The target was an EIIA 2 family protein from Gammaproteobacteria, part of the phosphoenolpyruvate-dependent phosphotransferase system that bacteria use to import sugars. Its site combined a loop carrying an exposed phenylalanine, a loop rich in aspartates, and a helical face with several hydrophobic side chains. The binder was an antibody Fv, made of a VH and a VL chain.

Target sequence: MAALPVDRSEVLTYIGNEMLAKGVVHDTWPQALIAREAEFPTGIMLEQHAIAIPHCEAIHAKSSAIYLLRPTNKVHFQQADDDNDVAVSLVIALIVENPQQQLKLLRCLFGKLQQPDIVETLITLPETQLKEYFTKYVLDSDE

Starting design: VH: QVQLVQSGAEVKKPGASVKVSCKASGYISYMRNIHWVRQAPGQGLEWMGYIHMLYGSTKYNEKFKGKATMTSDTSASTAYMELSSLRSDDTAVYYCARPWEHRKPLAYWGQGTTVTVSS VL: DIVMTQSPSTLSASVGDRVTITCKASQSVSSWSAWYQQKPGKAPKLLISDATTLQSGVPSRFSGSGSGTEFTLTISSLQPDDFATYFCQQYNSKPWTFGQGTKLEIK

Folding the sequences together gives this model.
């Protein structure tokens, strides 16, 4: 029986455990993710929805991966560029082996996620189609 | 270590514009707001606003809206502030600064850029 | 805008003295207050955050107190390096605002 995450701490812990189980991160990653989000919040209010993009130092990664989590209820994250919390509909965790690649990916993601139709699709699309959509329209569409 | 290095002093005539740069280095500097603070000669400090280095979002002190425009170049780790329609009372030292942590005051400061507006 | 008013504007003191600078906010800023030291030609240096928290590397003779609308910076025993201008600041509400400054001079 899987417990659904209900707050930021539970969401990050859940993601940490999932990435450990998949073998894409070192044992240090889950705590590093939590610590990084506390120090450098990633909550972003976009045009119609709020998202979070938790990530941490590349040294904790074994291989690159992206994890999408759509919480059943919106989860509060601290806002990256202001003092308030935002109620997040989509969490995109990044695992990147290289700091330069991490910055490029963050810029790419933020650029694409400015398009409201992309974010709306990511929130509403059936889970079985989500990976293909994200790869095609968020990651691969351009440089 | 976090370092903020600003562009050099500028002398401008009234009506001109000036663009001051602030290069941020050190631990993940792109994930913080860069603040701008003005200090006129012999005067105190005035907070002008900030820009988020990665996301480019801004917050302006209303007093400086229309005078100041803040931008960033994330790949160069550089924030910019442009002052338009310069007047002699825009003569000041302009600092960029950054908090050490979210919702904390300004721990890291650039060396300041002196802008002198004279006819 | 929240006005931060410092007193005194100028303070003369001798090495070894205990000095107190006060800062009054026009409305409550809770504990979201900081103190800075600035020497001529230099950028401000953060001394105190969150009204009472001493920044790393700042000598323990500096202390901050207060909450709400009244804040105090105390230097328990002045050293030659402490002669400078001091600013309080609130960061509870935008725009962030600074006090007008207190110049601490050698007697």
């Amino acid at each position: 029986m899987a417990a659904l995450p209900v707050d930021r701490s539970e969401v990050l812990t859940y993601i940490g455990n999932e990435m450990l189980a998949k073998g894409v991160v070192h044992d240090t990653w889950p705590q590093a993710l939590i610590a990084r989000e506390a120090e450098f919040p990633t909550g972003i209010m976009l045009e119609q929805h709020a998202i979070a993009i938790p990530h941490c130092e590349a040294i904790h990664a074994k291989s690159s991966a992206i994890y999408l989590l759509r919480p059943t209820n919106k989860v509060h994250f601290q806002q990256a560029d202001d003092d308030n919390d935002v109620a997040v509909s989509l969490v995109i965790a990044l695992i990147v082996e290289n700091p330069q690649q991490q910055l490029k990916l963050l810029r790419c993601l933020f650029g694409k996620l400015q398009q409201p139709d992309i974010v709306e699709t990511l929130i509403t699309l059936p889970e079985t189609q989500l990976k293909e959509y994200f790869t095609k329209y968020v990651l691969d569409s351009d440089e | 270590q976090v370092q903020l290095v600003q562009s050099g002093a500028e002398v401008k005539k009234p009506g001109a514009s000036v663009k001051v740069s602030c290069k941020a280095s050190g631990y993940i500097s792109y994930m913080r707001n860069i603040h701008w603070v003005r200090q006129a000669p012999g005067q105190g400090l005035e907070w002008m606003g900030y820009i988020h280095m990665l996301y480019g979002s801004t917050k302006y002190n209303e007093k400086f809206k229309g005078k100041a425009t803040m931008t960033s170049d994330t790949s160069a780790s550089t924030a910019y502030m442009e002052l338009s329609s310069l007047r002699s009372d825009d003569t000041a030292v302009y600092y960029c600064a950054r908090p050490w942590e979210h919702r904390k005051p300004l721990a890291y400061w650039g060396q300041g850029t002196t802008v002198t507006v004279s006819s | 805008d929240i006005v931060m008013t410092q007193s005194p504007s100028t303070l003369s003191a001798s090495v070894g003295d205990r000095v107190t600078i006060t800062c009054k906010a026009s409305q409550s800023v809770s504990s979201w207050s900081a103190w800075y030291q600035q020497k001529p030609g230099k950028a401000p240096k953060l001394l105190i955050s969150d009204a009472t928290t001493l920044q790393s590397g700042v000598p323990s003779r500096f202390s901050g107190s207060g909450s709400g609308t009244e804040f105090t910076l105390t230097i328990s025993s002045l050293q030659p390096d402490d002669f400078a201008t001091y600013f309080c600041q609130q960061y509870n509400s935008k725009p962030w605002t600074f006090g007008q400054g207190t110049k601490l001079e050698i007697k």

Residues are numbered sequentially along each chain, not by an antibody scheme. Binder residues are marked VH or VL, and unmarked residues belong to the target. Each round altered the running best and was judged against it. All structures and outcomes came from comparing computer-predicted interfaces, and none was measured.

Round 1 tried VH N33Y in CDR-H1, and the design ranked far lower. The asparagine had rested against D81 and hydrogen-bonded to its backbone. With tyrosine there, the antibody could not be placed on the target with any certainty. The ring was probably too large for a spot where a short amide had fitted closely against the acidic loop. The starting design stayed the running best.

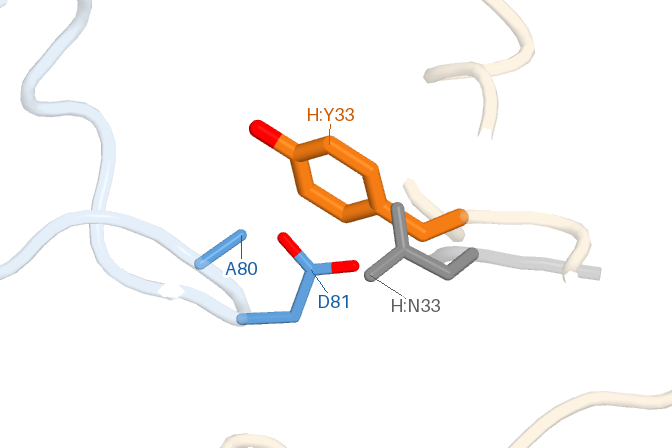
VH N33Y beside A80 and D81, with the old side chain in gray, the new one in orange and the target's residues in blue. The close-ups each come from a single predicted structure, whose polar contacts are dashed; the text follows the consensus of the predictions, so the two can differ.

In round 2, VH L54N in CDR-H2 was predicted to impair binding severely. The leucine had lain against L106 on the target's helical face, whereas the asparagine variant had no reliable binding position. The side chains are similar in size, so the likelier problem was a polar amide in hydrophobic surroundings. Leucine stayed.

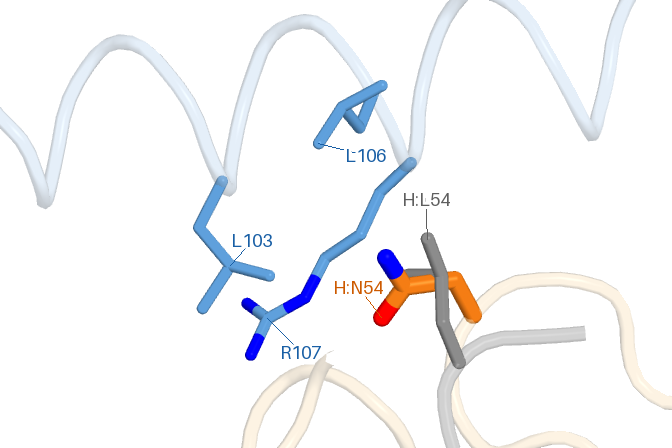
VH L54N with target residues L103, L106 and R107.

Round 3 made the change VH E101S in CDR-H3, and the modelled interface improved. Both glutamate and serine only grazed E39. Elsewhere, VH Y30 lost its contact with L106, and VH H102 its hydrogen bonds to the backbone of Q79 and D82, so the contacts did not explain the gain. One plausible reading is that removing a negative charge near E39 eased repulsion. The serine variant became the running best.

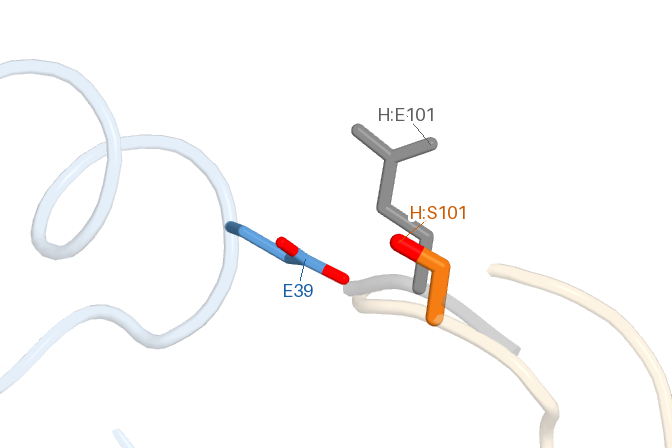
VH E101S next to the target's E39.

Round 4 tested VH Y55L in CDR-H2, which ranked about level with the running best. Tyrosine had leaned on I44, A80 and F110, while leucine kept I44 and F110 and met D81 in place of A80. A smaller hydrophobic side chain apparently covered this patch about as well as the ring. With no gain, the change was not kept.

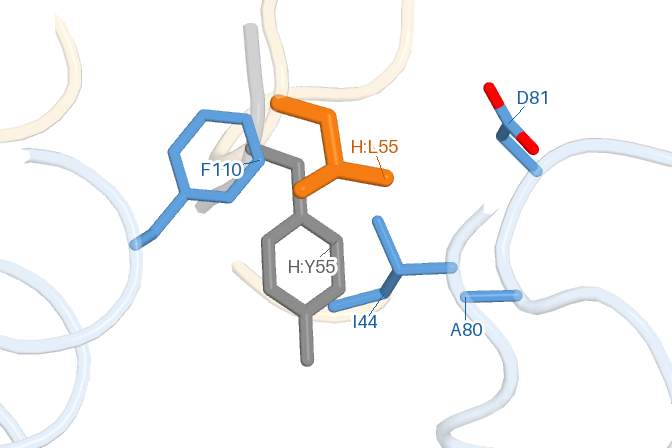
VH Y55L among target residues I44, A80, D81 and F110.

With VH H102N in round 5, the modelled interface deteriorated. This CDR-H3 histidine had sat against P41. Asparagine gave up that contact and hydrogen-bonded to the backbone of Q79 and A80, while VH Y27 picked up contact with F40 and a hydrogen bond to E57. The fit of the histidine ring against proline may have been worth more than these additions, since polar groups must shed water before they can pair. Histidine was retained.

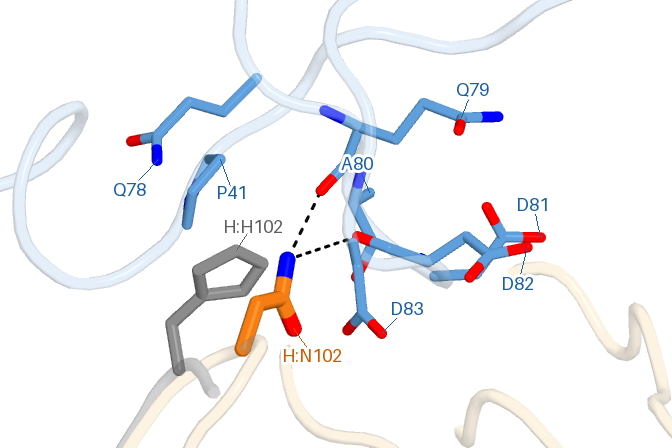
VH H102N with the target's P41 and the stretch from Q78 to D83.

Round 6 introduced VH I28A in CDR-H1, and the design ranked higher. Isoleucine had touched R36 and F40, while alanine reached only F40. Its neighbours gained, however: VH Y27 settled against F40 and hydrogen-bonded to E57, and VH Y30 formed a hydrogen bond to H55. Trimming a branched side chain may have let the loop sit more comfortably on the target. The alanine was carried forward.

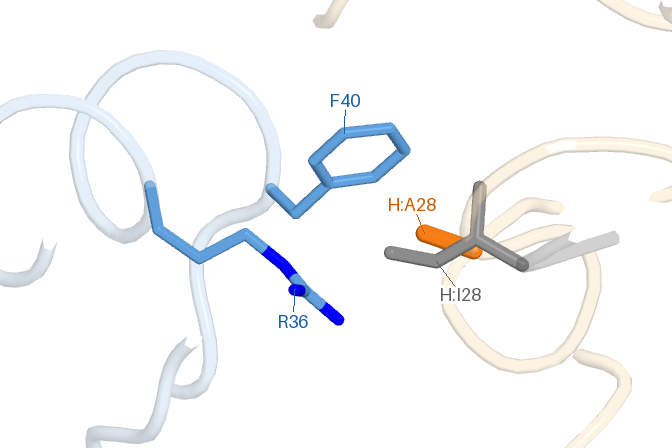
VH I28A near target residues R36 and F40.

In round 7, the adjacent change VH Y27F was predicted to be harmful. Phenylalanine still lay against F40 and E57, but it lacked the hydroxyl that had hydrogen-bonded to E57. A hydrogen bond that VH Y55 had by then formed with the T42 backbone also disappeared. Either loss could have contributed in this version of the design, and the running best kept its tyrosine.

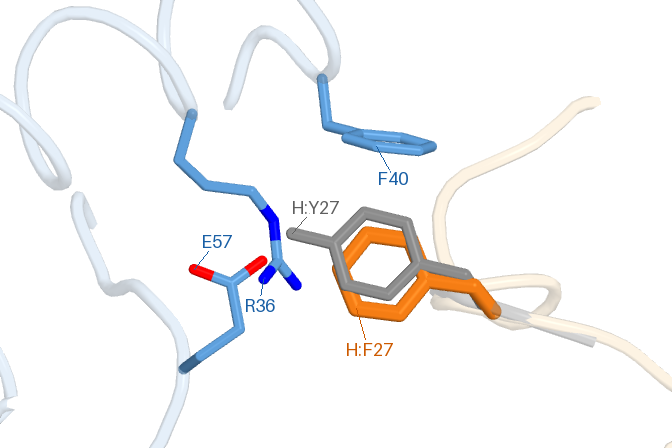
VH Y27F with the target's R36, F40 and E57.

Round 8 tried VH S101P, which ranked far worse. Serine had made only glancing contact with E39, and proline made no consistent contact with the target at all. VH R32 also lost its hydrogen bond to the E39 backbone. Proline restricts the main chain and has no amide hydrogen, so it may have distorted CDR-H3 and disturbed the loop next door. The change was dropped.

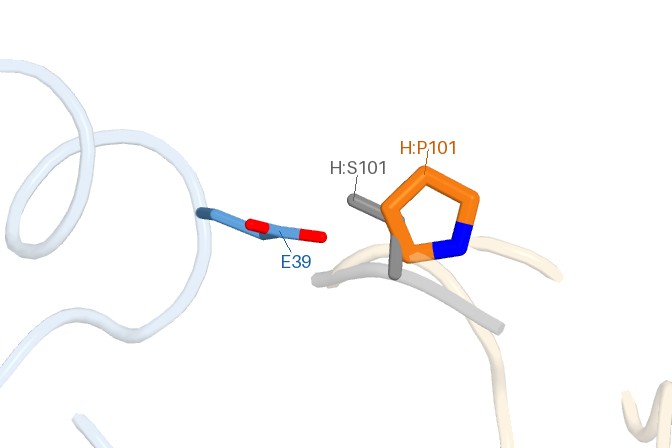
VH S101P beside target residue E39.

Round 9 brought VH R32V in CDR-H1, a change predicted to improve binding. Arginine had contacted F40 and hydrogen-bonded to the E39 backbone. Valine kept only the F40 contact, and VH M31 lost its own contact with that ring. In exchange, other residues gathered around E39: VH Y27 hydrogen-bonded to it, VH S101 rested against it, and VH H102 formed a hydrogen bond with it from backbone to backbone. The compact valine probably made room for this arrangement, and it joined the running best.

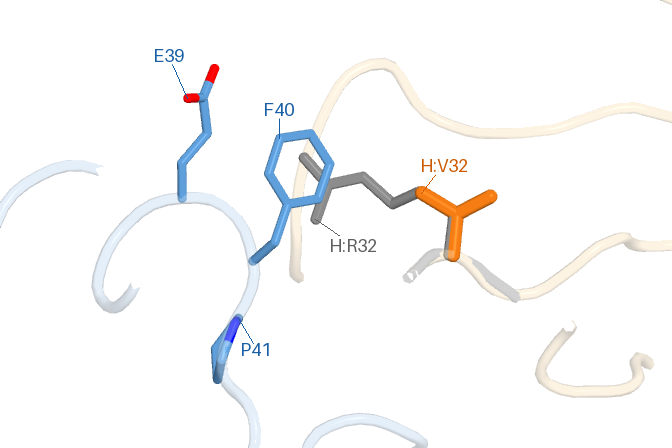
VH R32V with E39, F40 and P41 of the target.

Round 10 applied VH Y55L to this updated design, and the ranking hardly moved. Leucine again contacted I44, D81 and F110. The tyrosine's hydrogen bond to the T42 backbone was gone, as were the contacts that it and VH H52 had made with A80. These seemed dispensable while the hydrophobic patch stayed covered. The running best was unchanged.

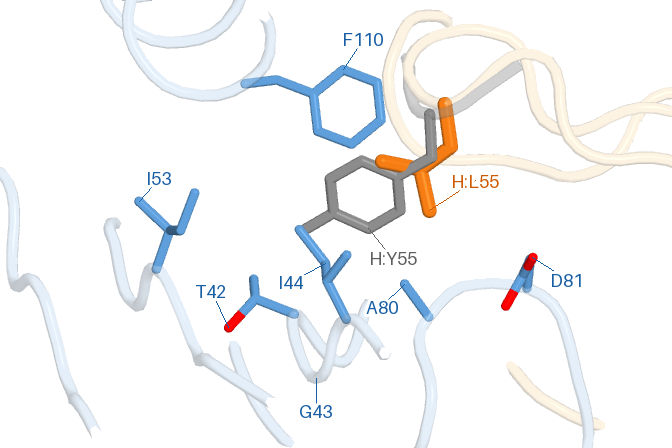
VH Y55L and nearby target residues, including T42, I44, A80, D81 and F110.

Round 11 paired VH Y55L with VH W100K in CDR-H3, and the modelled interface improved. The leucine made the same trade as before, giving up T42 and A80 while touching I44, D81 and F110. At VH position 100, tryptophan and lysine alike merely brushed F40. Meanwhile, VH H52 lost contact with A80, and VH L54 eased away from L106.

Because VH Y55L alone had just made no difference in the same design, the comparison pointed to the lysine, either by itself or together with the leucine. The contacts offered no explanation, although an extra positive charge could suit such an acidic site. Both changes were carried forward.

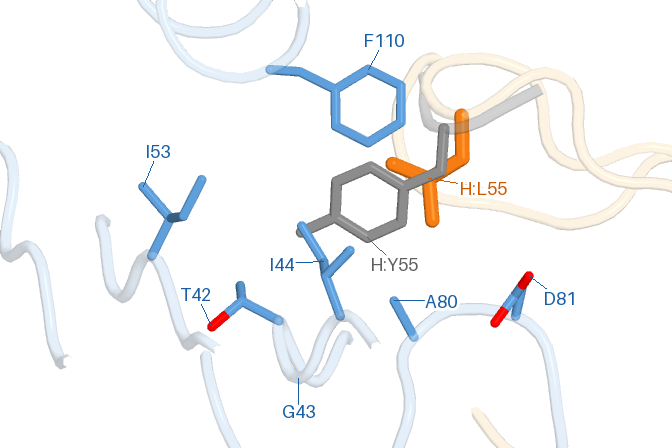
VH Y55L shown with target residues including T42, I44, A80, D81 and F110.

In round 12, VL K94Y in CDR-L3 was predicted to be harmless, but no help either. Lysine had formed salt bridges with D82 and D83, whereas tyrosine simply lay against D83. Salt bridges open to water often contribute less than their appearance suggests, and the ring's contact may have made up the difference. The lysine remained.

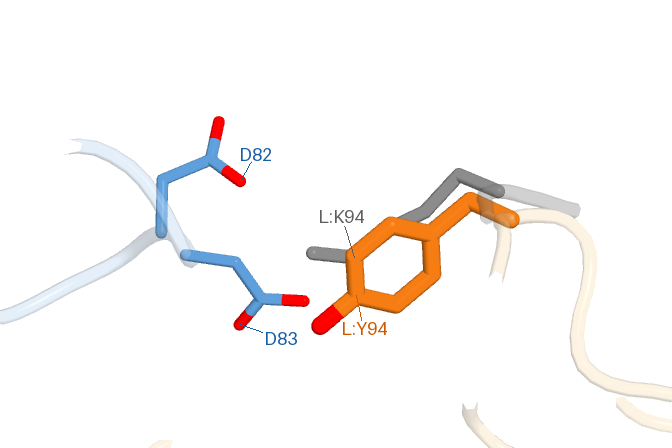
VL K94Y beside the target's D82 and D83.

Round 13 tested VH R103K in CDR-H3 and left the modelled interface about as good as before. Each side chain rested against D83. Both are long and positively charged, which suggested that nothing here depended on arginine's broader tip. The change was not adopted.

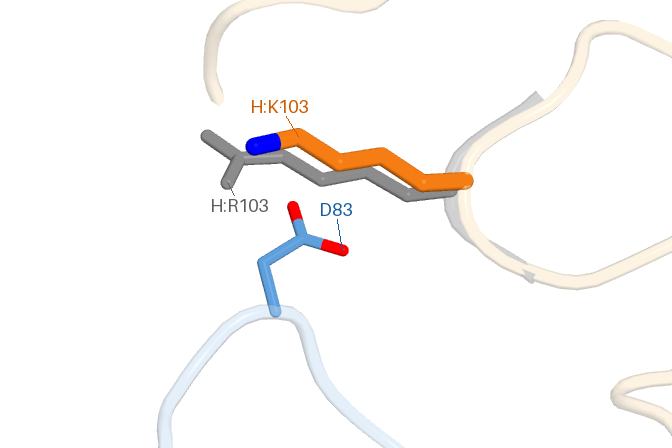
VH R103K next to target residue D83.

VH A28M, in round 14, ranked neither higher nor lower. Methionine kept alanine's contact with F40 and also reached R36, as the original isoleucine had. At the same time, hydrogen bonds from VH Y27 to E57 and from VH Y30 to R36 were lost. The gain and losses may have cancelled, with the flexible methionine perhaps easier to accommodate than the branched isoleucine. Alanine stayed.

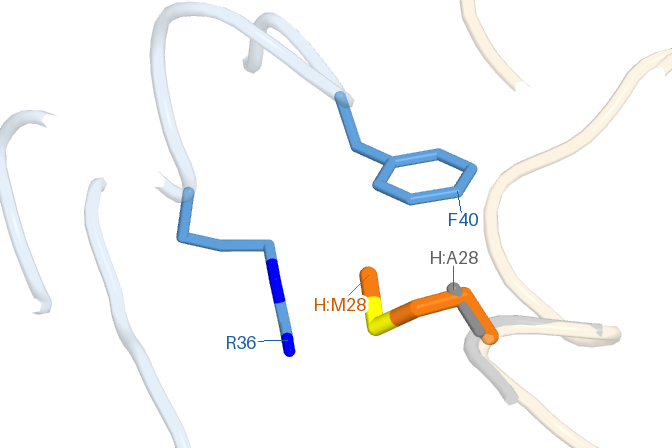
VH A28M with R36 and F40 of the target.

Round 15 tried VH Y27Q, and predicted binding was essentially unchanged. Glutamine kept the contact with F40 but not the tyrosine's hydrogen bonds to E39 and E57. The E57 bond was therefore not a fixed requirement, even though phenylalanine had fared poorly without it. This position may prefer a side chain with a polar end, or the changes since round 7 may have made it more tolerant. Tyrosine was kept.

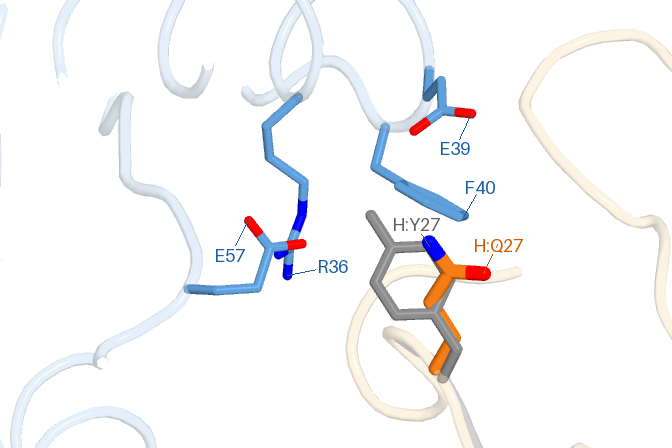
VH Y27Q among target residues R36, E39, F40 and E57.

Round 16 made the change VH L54F, which ranked about the same as the running best. By this stage, leucine only skimmed L103, L106, R107 and F110. Phenylalanine made fuller contact with L106, R107 and F110, without any clear benefit. Set beside the earlier asparagine result, this suggested that hydrophobic character mattered more here than size. The leucine was left in place.

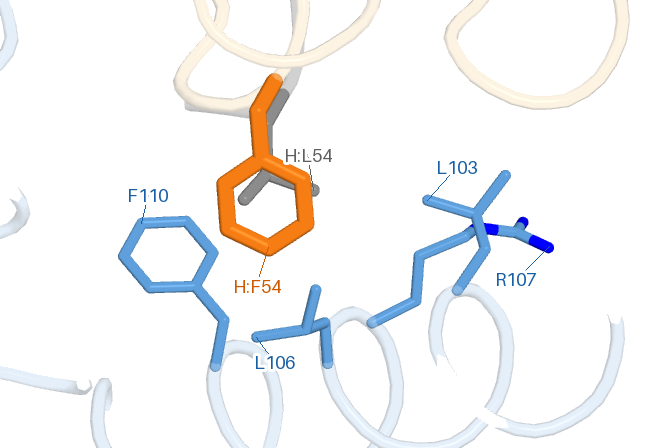
VH L54F with the target's L103, L106, R107 and F110.

The overall best was the design from round 11, carrying VH I28A, R32V, Y55L, W100K and E101S, with VL unchanged. It ranked far higher than the starting design, and its interface was predicted with confidence.

Final design: VH: QVQLVQSGAEVKKPGASVKVSCKASGYASYMVNIHWVRQAPGQGLEWMGYIHMLLGSTKYNEKFKGKATMTSDTSASTAYMELSSLRSDDTAVYYCARPKSHRKPLAYWGQGTTVTVSS VL: DIVMTQSPSTLSASVGDRVTITCKASQSVSSWSAWYQQKPGKAPKLLISDATTLQSGVPSRFSGSGSGTEFTLTISSLQPDDFATYFCQQYNSKPWTFGQGTKLEIK

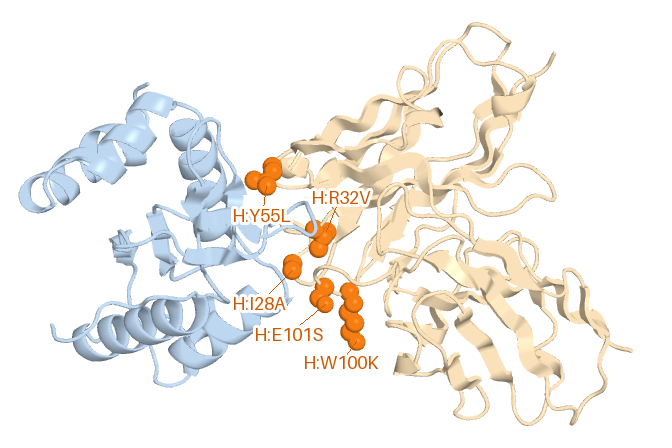
The whole final complex, with the target in pale blue, the binder in pale orange and the side chains that differ from the start as orange spheres.

Taken together, the predictions favored a binder that engaged all three parts of the site, mostly through VH. Around E39, F40 and P41, they favored compact side chains: alanine at VH 28, valine at VH 32 and serine at VH 101. Alongside these, they preferred histidine at VH 102 against P41, and tyrosine or glutamine at VH 27 against F40. Lysine outranked tryptophan at VH 100, at least with leucine at VH 55.

At the acidic loop, the best model held D81 with hydrogen bonds from VH N33, Y50 and S57, and paired VH K59 with D82, although only VH N33 among these was varied. VH 103 and VL 94, facing D83, each tolerated a replacement. Toward the helical face and I44, the predictions favored hydrophobic residues, with leucine or phenylalanine at VH 54 and leucine or tyrosine at VH 55.

They weighed most heavily against a bulky ring at VH 33, a polar amide at VH 54 and proline at VH 101. Less severely, they also disfavored glutamate at VH 101, isoleucine at VH 28, arginine at VH 32, phenylalanine at VH 27 and asparagine at VH 102.